# Fitting a minibinder to a pinworm ankyrin repeat protein

A phenylalanine projected from one helix of the site, with a serine a turn away, aliphatic side chains nearby and a partly charged loop alongside. This surface belonged to the target, an ANK_REP_REGION domain-containing protein from Enterobius vermicularis, and the binder was a 92-residue minibinder. All interfaces were modelled and all effects on binding calculated from those models, with nothing measured.

Target sequence: MDFPYIKQLCELSKKGDLESIRRLLDKHRKDFDEGQIKEAMERALFVASEFGHLEIVQFFVNYGVNVTIRDGDGVNN

Starting binder: SITFRVKDKKVSYYGLRGFKRLVEEVLKNQPLSEKDKKELEEILKRGKDIEKRFLEENPDFNPDEYMYLDEEEQEKAIRLLFRFFEVLKRLN

Predicted complex (target, then binder):
Amino acid sequence: MDFPYIKQLCELSKKGDLESIRRLLDKHRKDFDEGQIKEAMERALFVASEFGHLEIVQFFVNYGVNVTIRDGDGVNN
Amino acid sequence: SITFRVKDKKVSYYGLRGFKRLVEEVLKNQPLSEKDKKELEEILKRGKDIEKRFLEENPDFNPDEYMYLDEEEQEKAIRLLFRFFEVLKRLN
């Protein structure tokens, strides 16, 4: 595990502890670039969705950690 | 082709039941446009259909375990999740 923040962020997302998530991100904001932070949040977003923590899901979505949905190459079934 | 990506990685998702609770919570507690309400109702209906097909195909399923969907059904579930995320973006 190269970045302990991913593991910690996922555990907090599983627990539903948004305030600890905010503190973790604020504490380490200077240590990582935006892409590294968003990648960890993307993984944690699925964990929060899995465990049903709406406030955390909304927080990550508002941060902009989402993926583009593609409906294929324009081919109809 | 249909592709769901997080930074060009194919994504797997097994949290269909937690996801449905999120959709139900938003439907109950958030002021929604008629368009968004209908979108969430459709998302919820399709999520329930995925669960129903899984249970029909897995009659011995232990409800304390994850619903390990096959690849086709997983892609349907992930697509519903991202449609839900798009609705959440509009709420803020």

That phenylalanine was the target's F46. In the starting model, binder helix 1 lay across F46 and the target's S49 to L54 stretch, while helix 3 reached F46, L45, V57, V61 and the loop at V67 and I69. Each mutant was compared with the baseline, the best design up to that point.

## 1. I2→M, R5→D and F85→Y

Predicted binding was improved, and all three mutations entered the baseline. On helix 3, Y85 kept the old ring's packing against target L45, V57 and V61, added V67 and hydrogen bonded to S49. Tyrosine plausibly suited a greasy patch with a hydroxyl at its edge. In the binder's N-terminal loop, M2 reached target E39 and D5 let go of R70, so the credit could not be assigned.

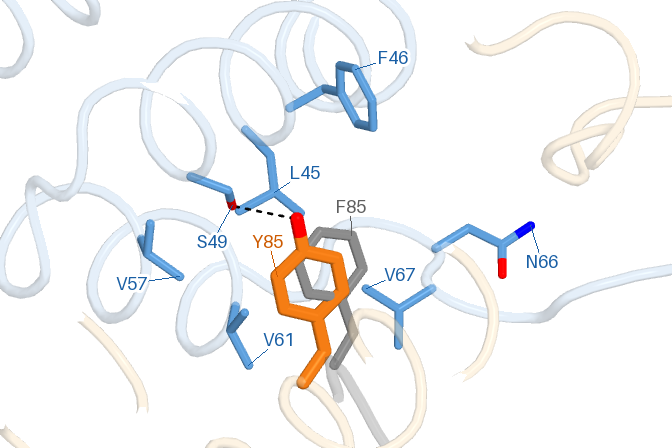
F85→Y among target L45, F46, S49, V57, V61 and V67, with the old side chain gray, the new one orange and target residues blue. These views use one predicted model apiece and draw its polar contacts as dashes; the text counts only contacts that most of the models share.

## 2. F4→M, Y14→A and L22→R

This mutant was predicted to bind far worse, with no reliable placement on the target. Binder F4 had only grazed the target, and Y14 had rested on its F51. L22, in helix 1, had been nestled against target S49, G52, H53 and L54. Forcing a long, charged arginine into that space was the likeliest problem, though it was not tested alone.

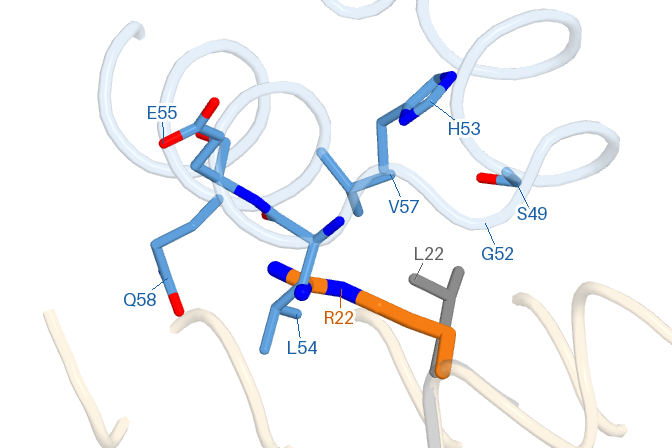
L22→R laid onto the earlier design's pose, beside target S49, G52, H53, L54 and V57.

## 3. G15→H

The histidine mutant underperformed in silico. Glycine in helix 1 had just brushed target E50, whereas histidine packed against F46, S49 and E50. Elsewhere, binder T3, R21 and L81 lost contacts, suggesting that the ring made room for itself at their expense.

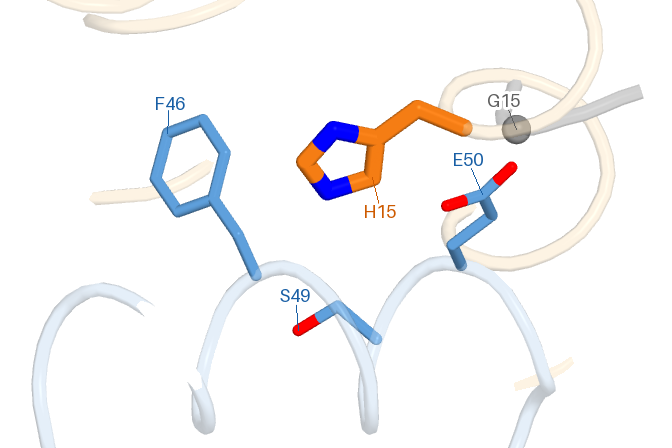
G15→H beside target F46, S49 and E50.

## 4. K9→R

Predicted binding was essentially unchanged, and lysine stayed. Both side chains reached from the binder's loop to pack on target F46. Arginine also brought its positive charge near target R43, at no evident net cost.

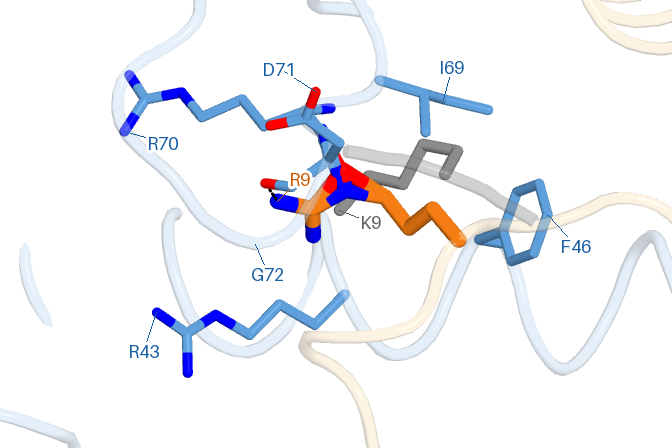
K9→R near target R43, F46 and the I69 to G72 loop.

## 5. L22→V, L81→F and L88→A

Predicted binding was much weaker, and the model found no convincing pose. Binder L22 had covered target S49 and G52 to L54, L81 had lain on F46 and S49, and L88 on L54, Q58 and V61. Shortening two leucines and enlarging the third probably spoiled the fit between the helices and the target, but the individual costs were unresolved.

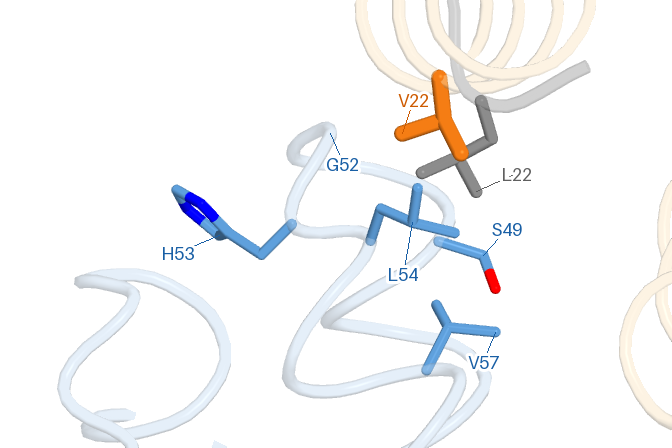
L22→V against target S49, G52, H53, L54 and V57.

## 6. R21→K

Lysine outperformed arginine in silico and was carried forward. This helix 1 position gave up a hydrogen bond to the backbone of target F51, leaving only a glancing touch on F51 and G52. Meanwhile, binder F19 settled onto target F46, S49 and E50. The benefit may have come from a reseating of the helix, since the lysine itself did little.

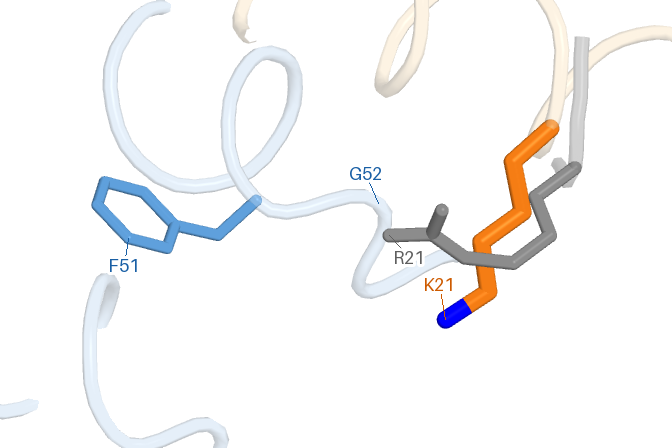
R21→K next to target F51 and G52.

## 7. V11→L, Y14→K and N92→S

The combination was computed to be unfavorable. Binder loop position 11 traded target F46 for E50, a poorer partner for an aliphatic side chain, and F19 lost its packing. K14 in helix 1 skimmed target E50 as tyrosine had. The C-terminal serine gained a hydrogen bond to target N62, which did not rescue the mutant.

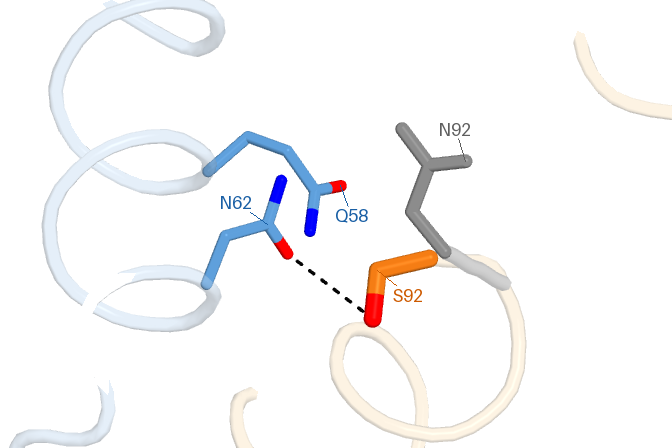
N92→S near target Q58 and N62.

## 8. G15→F

Predicted binding was reduced. The new ring packed on target F46 and E50, while binder F19 came away from both and from S49. The binder's N-terminal loop gained contacts, including a backbone hydrogen bond from F4 to target T68. Even so, as with histidine, a ring at position 15 seemed to crowd the interface.

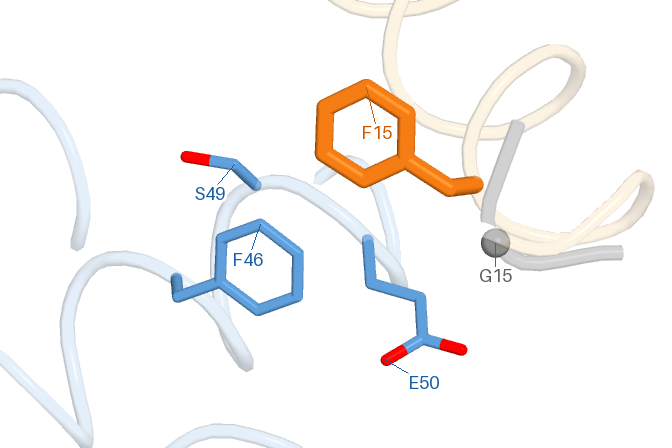
G15→F facing target F46, S49 and E50.

## 9. F19→L

This mutation made little difference to predicted binding and was not kept. Leucine in helix 1 scarcely reached target S49, where phenylalanine had covered F46, S49 and E50. New hydrogen bonds, from binder S12 to target E50 and from K21 to the backbone of G52, may have compensated. Losing the F19 contacts therefore did not fully explain the preceding declines.

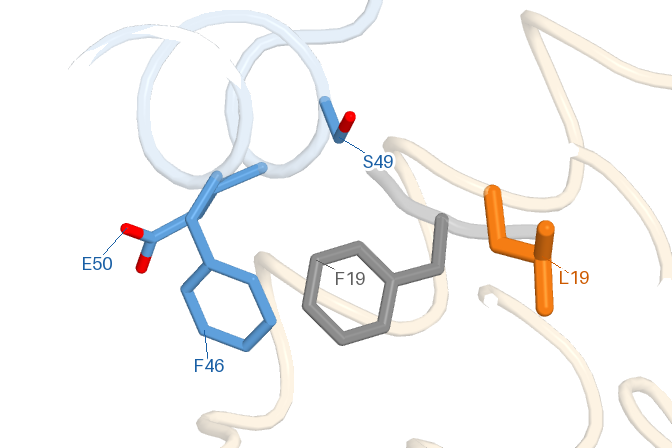
F19→L beside target F46, S49 and E50.

## 10. M2→D, R79→N and L81→H

The triple mutant was predicted to bind worse. Binder position 2 lost its packing on target R70. In helix 3, N79 kept neither arginine's salt bridge to target D71 nor its contact with I69, and H81 retained F46 but not S49. Binder F19 also disengaged. The lost charge pair and the more polar ring beside F46 were both plausible causes.

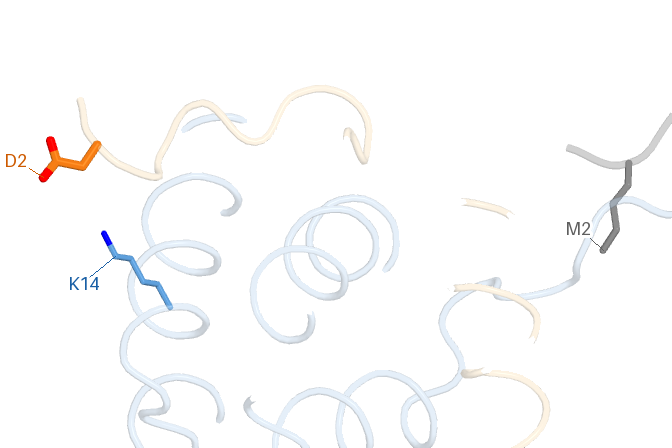
M2→D with target K14 drawn and the old binder laid onto the new pose.

## 11. F82→L

Predicted binding held about level, so phenylalanine remained. From helix 3, leucine still packed on target V67 and I69, losing only T68, while binder F4 picked up V67. Hydrophobic cover apparently mattered more here than aromaticity.

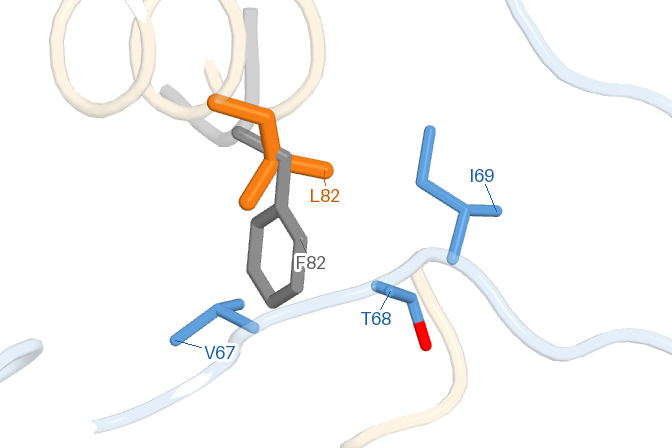
F82→L against target V67, T68 and I69.

## 12. Y14→R, F19→Y and V26→A

Together, these helix 1 mutations were computed to be favorable, and they formed the new baseline. Y19 stayed on target S49 and E50, a polar edge that could suit tyrosine, but left F46. Binder F4 now packed on target F46 and V67 and made a backbone hydrogen bond with T68. R14 hardly touched target E50, and A26 largely withdrew from L54. The local contacts offered no clear explanation for the gain.

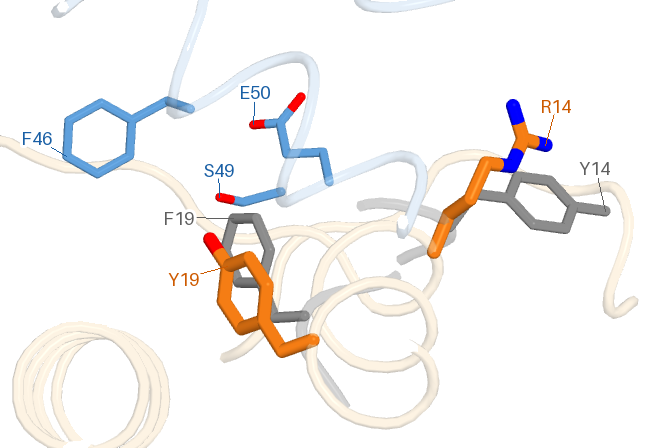
F19→Y and Y14→R near target F46, S49 and E50.

## 13. D5→S, L81→Y and L88→Y

This set underperformed badly in silico, yielding no trustworthy pose. Binder D5 had been marginal, just grazing target R70. In contrast, L81 had packed on target F46 and S49, and L88 on L54, Q58 and V61, with a backbone hydrogen bond to Q58. Two tyrosines were probably more than this face of helix 3 could accommodate.

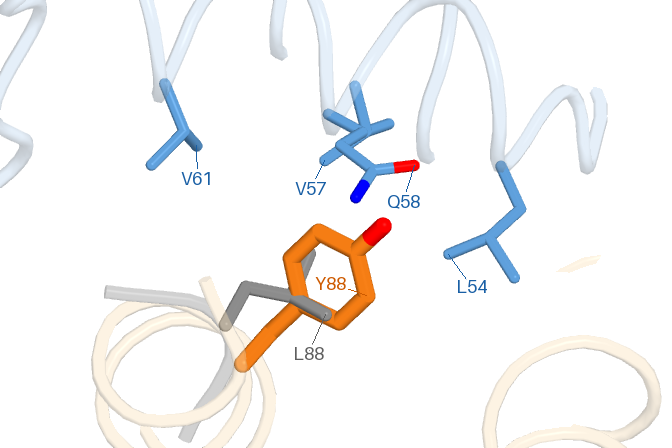
L88→Y beside target L54, V57, Q58 and V61.

## 14. T3→K, K9→R and Y19→A

Predicted binding was weaker. Binder K3 still packed on target R70 but set one positive charge against another. A19 lost the ring's packing on target S49 and E50, making a backbone hydrogen bond with S49 instead. R9 stayed on target F46 and had been neutral alone, so suspicion fell on the other two mutations.

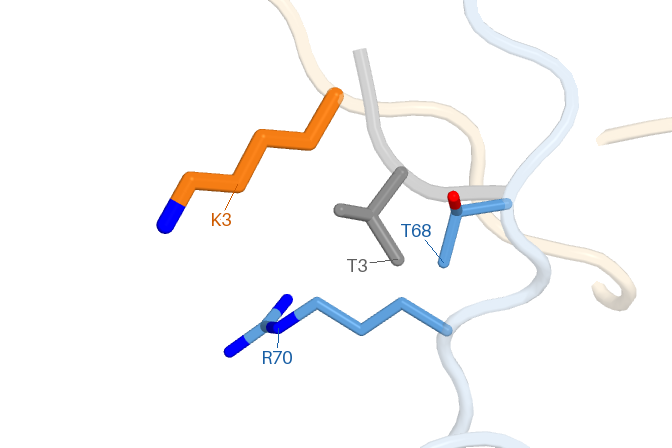
T3→K next to target T68 and R70.

## 15. G15→F

Repeated on the newer baseline, this mutation again reduced predicted binding. The ring once more lay on target F46 and E50, while binder Y19 lost S49 and E50 and F82 lost F46. The recurrence supported the inference that bulk at position 15 displaced more useful contacts.

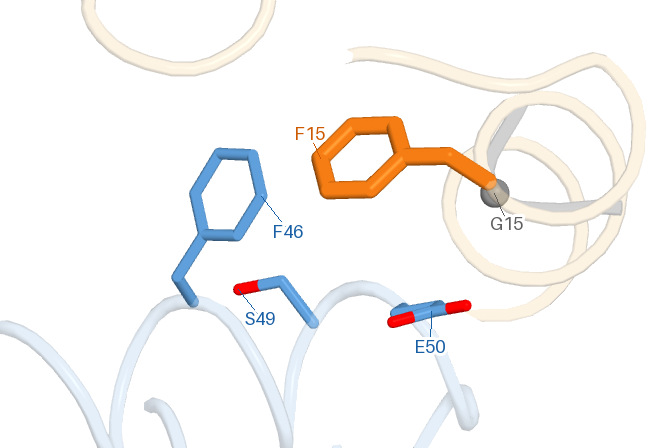
G15→F in the newer baseline, beside target F46, S49 and E50.

## 16. S1→V, D5→N and Y85→F

These mutations were unfavorable in the calculation. At the binder's N-terminus, V1 loosened the contact with target N66, and N5 remained peripheral. F85 preserved the packing on target L45, V57 and V67 but could not hydrogen bond to S49. That echoed the first mutant and pointed to a useful hydroxyl, although neither comparison isolated it.

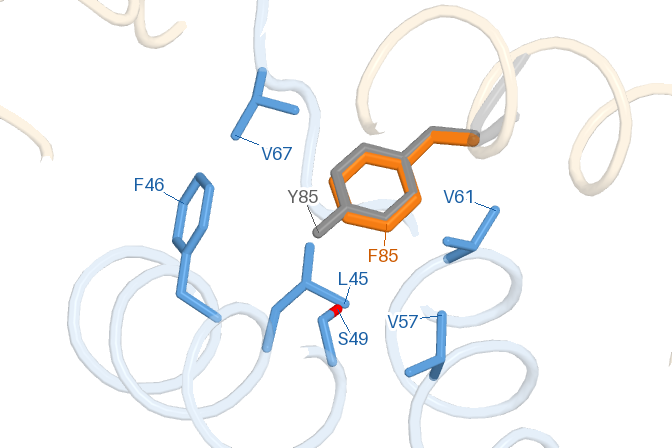
Y85→F among target L45, F46, S49, V57, V61 and V67.

## What the target wanted

The best design was mutant 12, carrying I2→M, R5→D, Y14→R, F19→Y, R21→K, V26→A and F85→Y. It had a confidently modelled interface and was predicted to bind far better than the starting design.

Final binder: SMTFDVKDKKVSYRGLRGYKKLVEEALKNQPLSEKDKKELEEILKRGKDIEKRFLEENPDFNPDEYMYLDEEEQEKAIRLLFRFYEVLKRLN

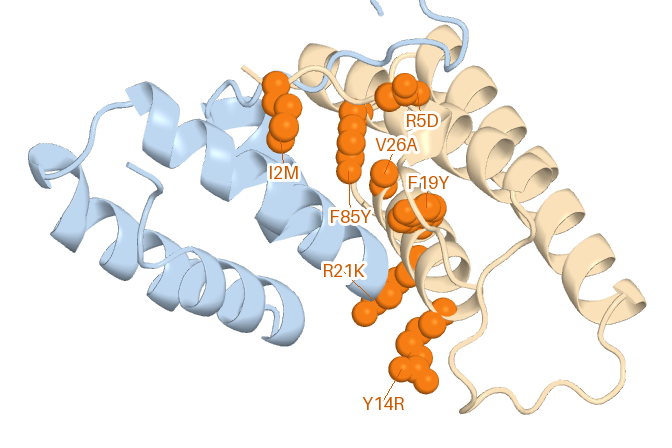
The final complex, with the target pale blue, the binder pale orange and side chains that differ from the start as orange spheres.

The predictions favored a closely fitted hydrophobic center. Binder L81, F82, F4 and K9 surrounded target F46, while L22 and L88 flanked L54. Every mutant that replaced one of those three leucines fared worse, though always with accompanying mutations. Position 82 accepted phenylalanine or leucine, and position 85 appeared best as tyrosine, covering the aliphatic patch while bonding to target S49.

Around the rim, the models favored lysine over arginine at binder position 21, and the best design retained Y19 over target S49 and E50, R79 paired with D71, and backbone bonds from F4 to T68 and R70. They argued most clearly against replacing binder G15 with a ring. More tentatively, they discouraged charge at position 22, extra bulk at 81 and 88, and a positive side chain at position 3 beside the target's R70.